Nanobody variants against an HPt domain-containing protein

Target, an HPt domain-containing protein from Eubacteriales: MSRITDELSKYGCDMNTTLERFLGDEDFYEKCLIEMLGDSSFRELGEALEQKNVKAAFESAHTLKGLAANMGLDSMLDIVVELVEPLRNGMIDGLSPTYERLIAEKKTYDNIVNG

Starting nanobody, numbered sequentially along the chain: EVQLVESGGGLVKPGGSLRLSCAASGFPISNEVMAWFRQAPGKEREFVSAIFDDGKIYYADSVKGRFTISRDNAKNSLYLQMNSLRAEDTAVYYCAALLTIPDDDLFRLVTVWGQGTLVTVSS

Co-folded model of the target and the binder:
């Protein structure tokens, strides 16, 4: 395993299952991971929450849910689900602390990638 | 039906050049991550290059400076220009797409592969 895959596994990610989606190619997975950690939805979600725009917030959170699930970022996925479910029901107040946890978790993954 | 068809492989001498093409059908390549992989005899398939929907490009270290990935959205085709070819570049080259498909509560990424085209670099 590469350094990044090994660190993700130690962090609790199921890399065997995740890498099957990428034909076991760690280099391709890592390129995709870097690109997806830079997705604009991380910023757009924060903006939508600040603006109380439930529709835009849900769309951004839903995108991040898909990204976290497909890249196998289990701890991020758990946090995003806490945002998606209230937003699906039109509930946007009080979500800023959860968003801050999401950004902190993103930074943990950014640090793993950048080494 | 989603399909990727590679062409342009062949026999070339060391130092030579080839251009591989991949014709895509069933989806617009501009919306997806497109990539080239290769598999040498007796080895695992390995990443060569990718171009993302935003135009960002990546190369494996072994091909940087020698290979160039590109796409033509109007022809829905992906290309790999291979220059300064070496014997270790001998492989079956595969076109791949990482498609985003809807899945109930989220999207799912699915990899689609072409059939491959053989490149042989030999004296």
């Amino acid at each position: 395993m590469s350094r990044i895959t090994d660190e993700l596994s130690k962090y609790g990610c199921d890399m065997n299952t995740t890498l099957e989606r990428f034909l076991g190619d760690e280099d391709f997975y890592e390129k995709c991971l870097i690109e997806m950690l830079g997705d604009s939805s991380f910023r757009e979600l924060g903006e939508a929450l600040e603006q109380k725009n439930v529709k835009a917030a849900f769309e951004s959170a839903h995108t991040l849910k898909g990204l976290a699930a497909n890249m196998g970022l289990d701890s991020m996925l758990d946090i995003v689900v806490e945002l998606v479910e209230p937003l699906r029901n039109g509930m946007i107040d009080g979500l800023s602390p959860t968003y801050e946890r999401l950004i902190a978790e993103k930074k943990t993954y950014d640090n793993i990638v950048n080494g | 039906e989603v399909q990727l068809v590679e062409s342009g492989g062949g026999l070339v001498k060391p130092g030579g050049s080839l251009r591989l093409s991949c014709a895509a059908s069933g989806f617009p390549i501009s919306n997806e991550v497109m990539a080239w992989f290769r598999q040498a005899p007796g080895k695992e398939r390995e990443f060569v290059s990718a171009i993302f929907d935003d135009g960002k490009i990546y190369y494996a270290d072994s091909v940087k400076g020698r290979f160039t990935i590109s796409r033509d959205n109007a022809k829905n085709s992906l290309y790999l220009q291979m220059n300064s070819l070496r014997a270790e570049d001998t492989a079956v080259y595969y076109c791949a797409a990482l498609l985003t498909i809807p899945d109930d509560d989220l999207f799912r990424l699915v990899t689609v592969w072409g059939q491959g085209t053989l490149v042989t670099v030999s004296s």

All structures and outcomes described here are computed predictions that have not been verified by measurement.

1. The variant combining F52Y and F107G was predicted to bind more weakly than the incumbent, at this point the starting design. Phe52 in CDR2 had packed against target Cys32 and Glu35. Phe107 in CDR3 had rested on target Thr63, Gly66 and Leu67, with a backbone hydrogen bond to Asn70. The variant could not be placed reliably on the target, so the effects of the added hydroxyl and the flexible glycine could not be separated.

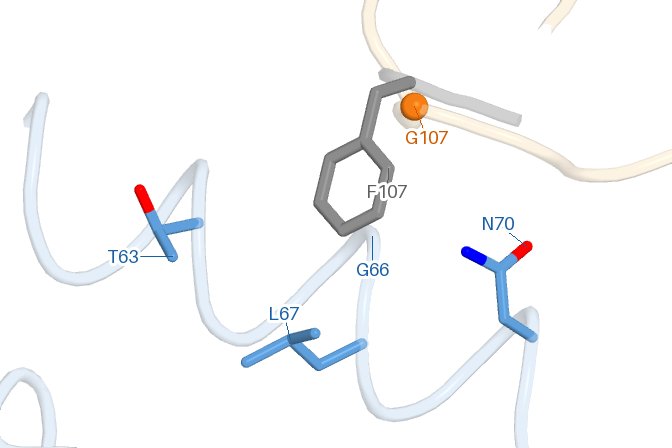
F107G beside target Thr63, Gly66, Leu67 and Asn70, with the old side chain in gray, the new residue in orange and target residues in blue. In every panel, a dashed line is a polar contact in that particular model; only those that persist from model to model count as bonds in the text.

2. Against the incumbent, A35R was predicted to be worse. Ala35 in CDR1 had only grazed target Phe28, and the variant had no dependable binding geometry. A long, charged arginine probably fitted poorly where a methyl group had sat beside an aromatic ring.

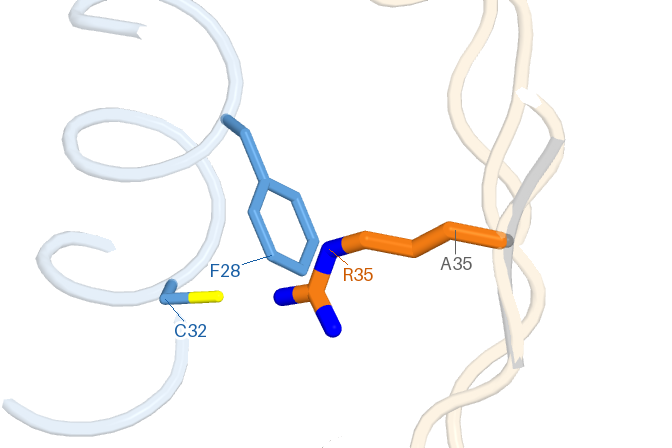
A35R laid onto the earlier design's pose, with target Phe28 and Cys32.

3. In the modelled complex, the L109A variant bound less favorably than the incumbent. Leu109 in CDR3 had packed against target Met36 and Asn70 and made a backbone hydrogen bond to the latter. The variant's position on the target was uncertain, but alanine may have been too small to support this stretch of the loop.

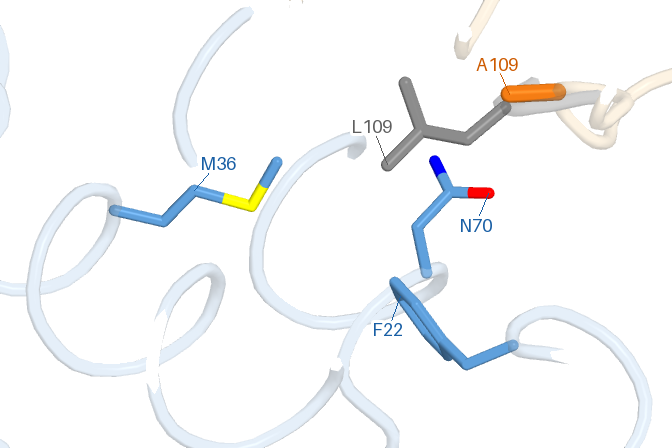
L109A with target Phe22, Met36 and Asn70.

4. Relative to the incumbent, F107A left the predicted association about the same and was not kept. Alanine gave up the ring's packing on target Thr63, Gly66 and Leu67 but retained the backbone bond to Asn70. Binder Asp105 moved its backbone bond from target His62 to Lys65 and lost its salt bridge to that lysine, while binder Lys56 came to lie against target Glu35. The ring appeared dispensable.

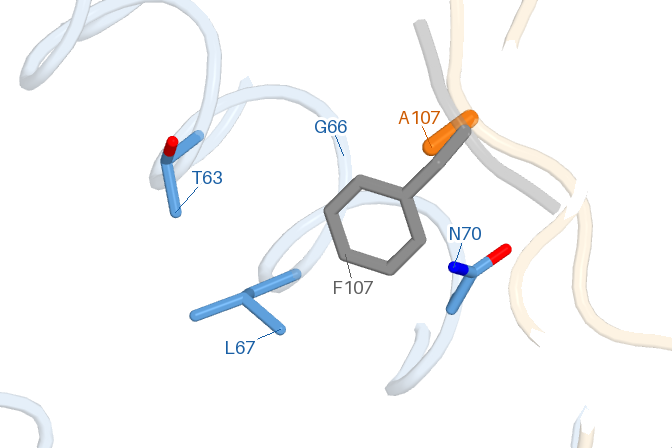
F107A with target Thr63, Gly66, Leu67 and Asn70.

5. With Y58D and R108Q together, computed binding was weaker than the incumbent's. Tyr58 in CDR2 had leaned on target Lys31 and hydrogen-bonded to Glu35, whereas Arg108 in CDR3 had hardly reached target Asn70. No reliable complex emerged. Replacing the tyrosine with a short acid near a glutamate was a plausible cause, though that change was not tested alone.

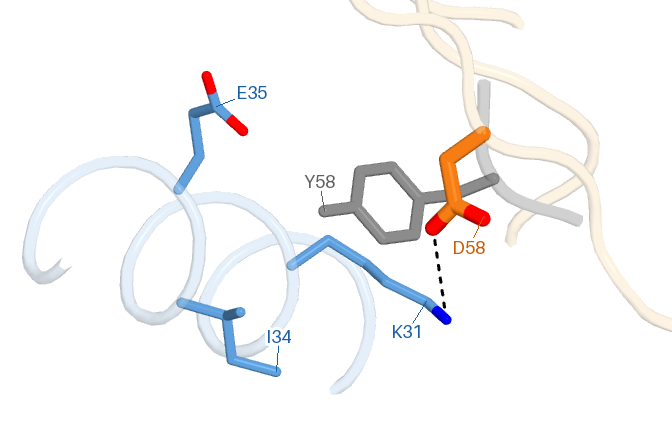
Y58D with target Lys31, Ile34 and Glu35.

6. F107N was predicted to be far better than the incumbent and replaced it. Like alanine, asparagine shed the ring's packing and kept the backbone bond to target Asn70, and binder Lys56 again met target Glu35. This time CDR3 also gained backbone hydrogen bonds from Asp103 to target His62 and from Asp104 to target Arg88, while binder Asp105 lost its salt bridge to that arginine. Since removing the ring had not sufficed, asparagine may have favored a loop shape that allowed the new bonds.

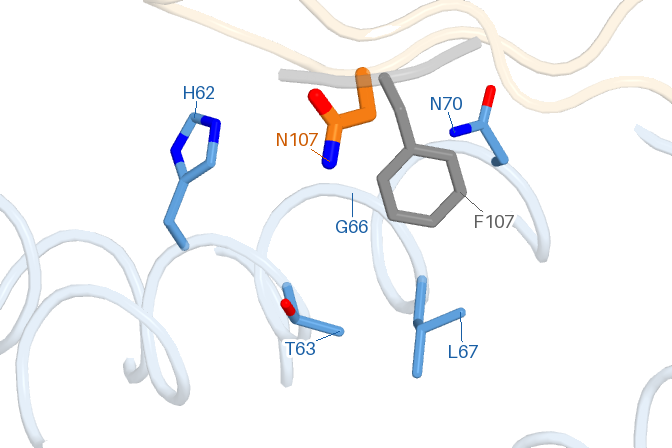
F107N with target His62, Thr63, Gly66, Leu67 and Asn70.

7. Modelled with the target, the variant carrying D54R and D103H bound less favorably than the incumbent. In CDR2, Arg54 turned a like-charge approach to target Glu35 into a salt bridge. In CDR3, His103 lost the backbone bond to target His62, and Asp104 lost its bond to target Arg88, which paired with binder Asp105 again. Binder Arg108 also drew near the similarly charged target Arg21, and framework Phe47 came off target Asp27. These costs seemingly outweighed the new salt bridges.

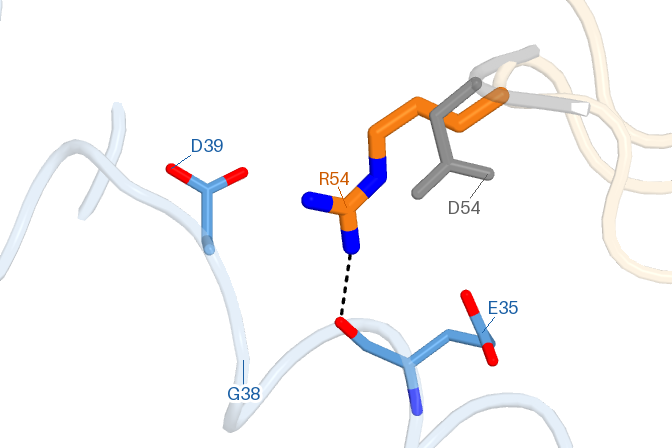
D54R with target Glu35, Gly38 and Asp39.

8. Relative to the incumbent, R108L greatly weakened the predicted association. Both arginine and leucine only brushed target Asn70, so direct contact did not explain the drop. The backbone bonds from binder Asp103 and Asp104 to target His62 and Arg88 disappeared, suggesting that a hydrophobic residue here disturbed CDR3.

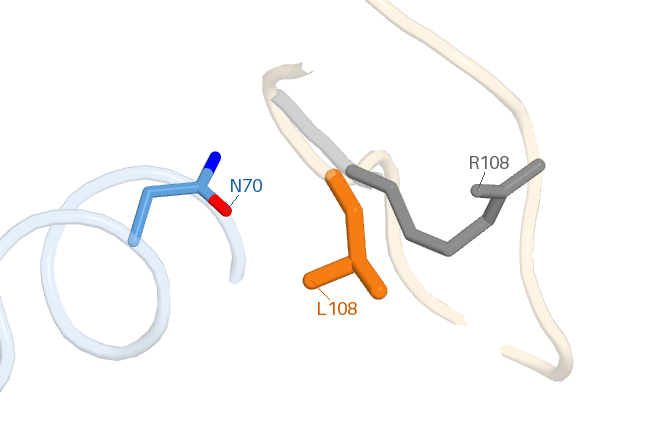
R108L with target Asn70.

9. For the variant with K56G and T111P, predicted binding was weaker than the incumbent's. Glycine in CDR2 gave up the lysine's packing on target Glu35, and proline in CDR3 could not donate the threonine's hydrogen bond to the backbone of target Arg21. Binder Asp103, Asp104 and Asp105 lost their backbone bonds to the target, although Asp105 regained its salt bridge with target Arg88. Either change could have altered the loop geometry.

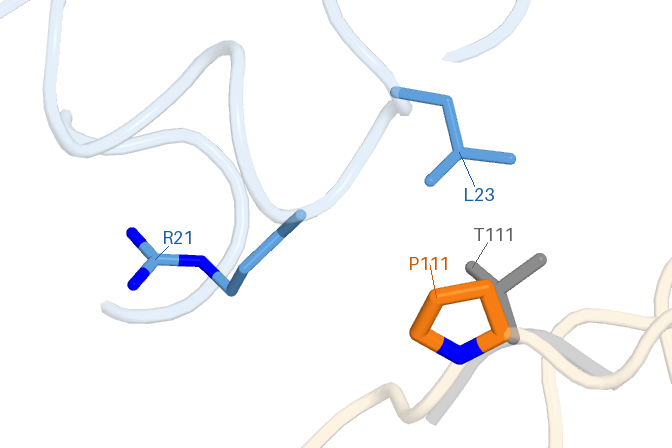
T111P with target Arg21 and Leu23.

10. Against the incumbent, D53S with D54K was predicted to be better, and both changes were carried forward. Position 53 in CDR2 made no lasting target contact before or after. Asp54 had sat close to target Glu35, whereas Lys54 just reached target Ser40. Relief of repulsion between the two acids was a likely explanation, but neither change was isolated.

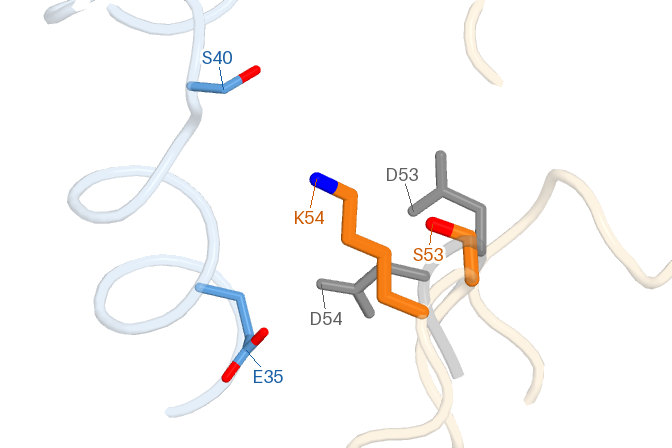
D54K and D53S with target Glu35 and Ser40.

11. In the modelled complex, the K56S variant bound about as favorably as the incumbent, which stayed in place. Serine exchanged the lysine's packing on target Glu35 for a hydrogen bond to it, and binder Phe52 lost contact with target Lys31. A positive charge at position 56 did not appear necessary.

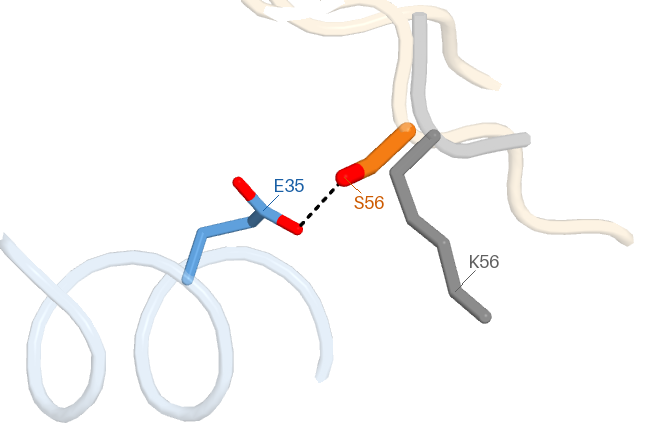
K56S with target Glu35.

12. Relative to the incumbent, L109V made little difference to the predicted association and was not adopted. Binder Leu109 had by then been resting on target Phe22 and Asn70. Valine lost the former contact but kept both the packing and the backbone bond at the latter. Given the alanine result, a branched aliphatic side chain seemed to provide enough bulk.

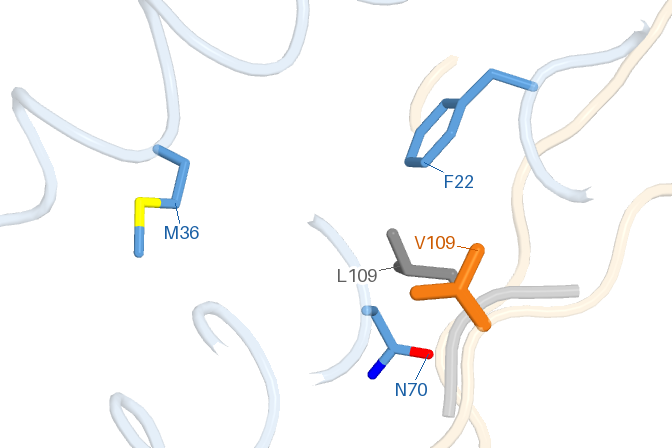
L109V with target Phe22, Met36 and Asn70.

13. Computed binding of the V33T variant was on par with the incumbent's, and valine stayed. Both side chains packed against target Phe28 from CDR1. Threonine has nearly the shape of valine, which probably mattered more here than its added polarity.

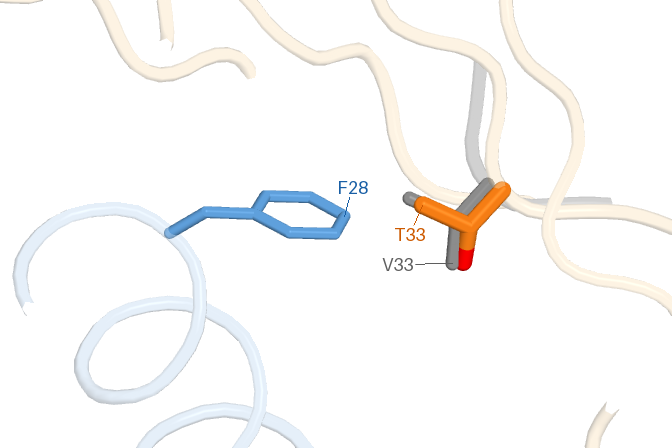
V33T with target Phe28.

14. F52R with D105W was predicted to be far worse than the incumbent. Binder Phe52 had covered target Lys31, Cys32 and Glu35, and binder Asp105 had held target Lys65 through a backbone bond and a salt bridge. The variant had no trustworthy placement. It put a charge at an aromatic packing site and a bulky ring in place of a paired acid, and either could have been responsible.

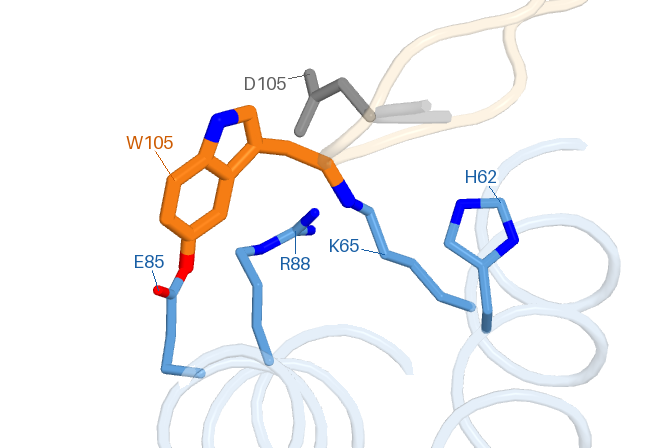
D105W with target His62, Lys65, Glu85 and Arg88.

15. Modelled with the target, the T111M variant bound more favorably than the incumbent and took its place. Thr111 in CDR3 had retained only a glancing contact with target Arg21. The longer, nonpolar methionine reached target Phe28, probably extending the hydrophobic cluster around that ring.

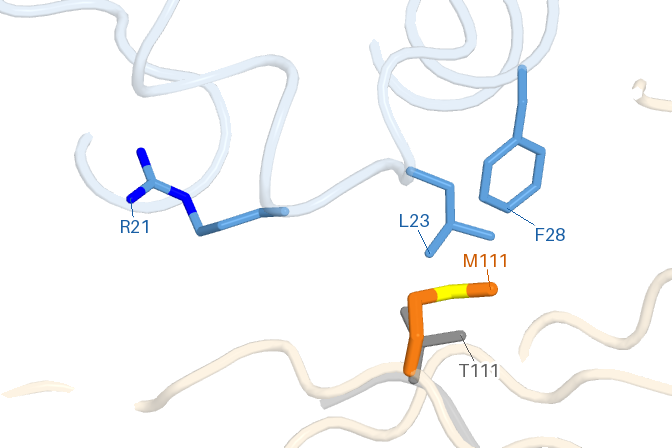
T111M with target Arg21, Leu23 and Phe28.

16. Relative to the incumbent, R108Q did not appreciably alter the predicted association, and arginine was retained. Glutamine, like arginine, scarcely met target Asn70. Set beside R108L, this suggested that the position needed polarity more than charge. It also pointed to Y58D as the likelier cause of the loss in variant 5, although the backgrounds differed.

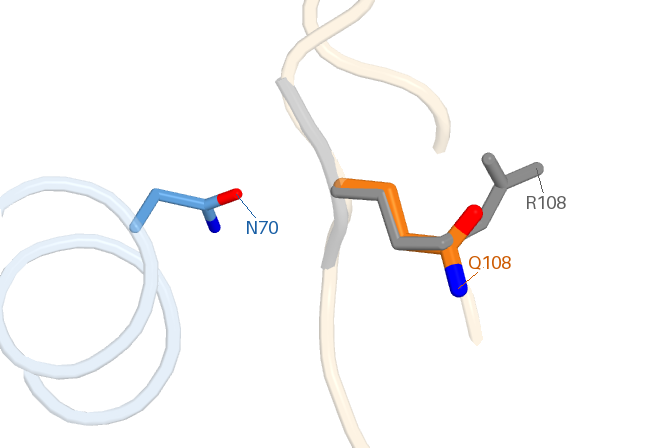
R108Q with target Asn70.

The best design overall carried D53S, D54K, F107N and T111M. It had a confidently modelled interface and was predicted to bind far better than the start.

Final sequence: EVQLVESGGGLVKPGGSLRLSCAASGFPISNEVMAWFRQAPGKEREFVSAIFSKGKIYYADSVKGRFTISRDNAKNSLYLQMNSLRAEDTAVYYCAALLTIPDDDLNRLVMVWGQGTLVTVSS

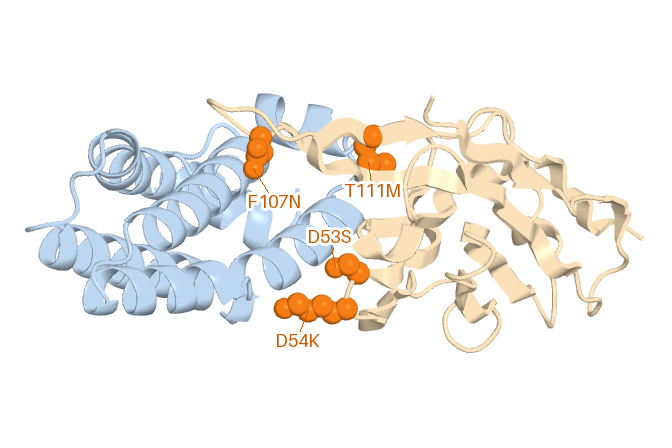
The whole final complex, with the target in pale blue, the binder in pale orange and side chains that differ from the start as orange spheres.

The predictions favored a largely nonpolar binder surface around target Phe28 and nearby Phe22 and Leu23, supplied by binder Val33, Phe37, Phe47, Leu98, Met111 and Trp113. Threonine was tolerated at binder position 33, but arginine was disfavored at 35. Over target Lys31, Cys32 and Glu35, the preferred CDR2 kept aromatic Phe52 and Tyr58, had no acid at 53 or 54, and accepted lysine or serine at 56.

In CDR3, the predictions favored backbone hydrogen bonds to target His62, Lys65, Asn70 and Arg88. That arrangement came with aspartates at binder positions 103 to 105, asparagine at 107, arginine or glutamine at 108, and leucine or valine at 109. They argued against leucine at 108 and alanine at 109 and, less certainly because the changes came in pairs, against an acid at 58, arginine at 52, tryptophan at 105, glycine at 56 or 107, and proline at 111. Every variant that lost the backbone bonds of binder Asp103 and Asp104 was predicted to bind more weakly, even when it gained a salt bridge.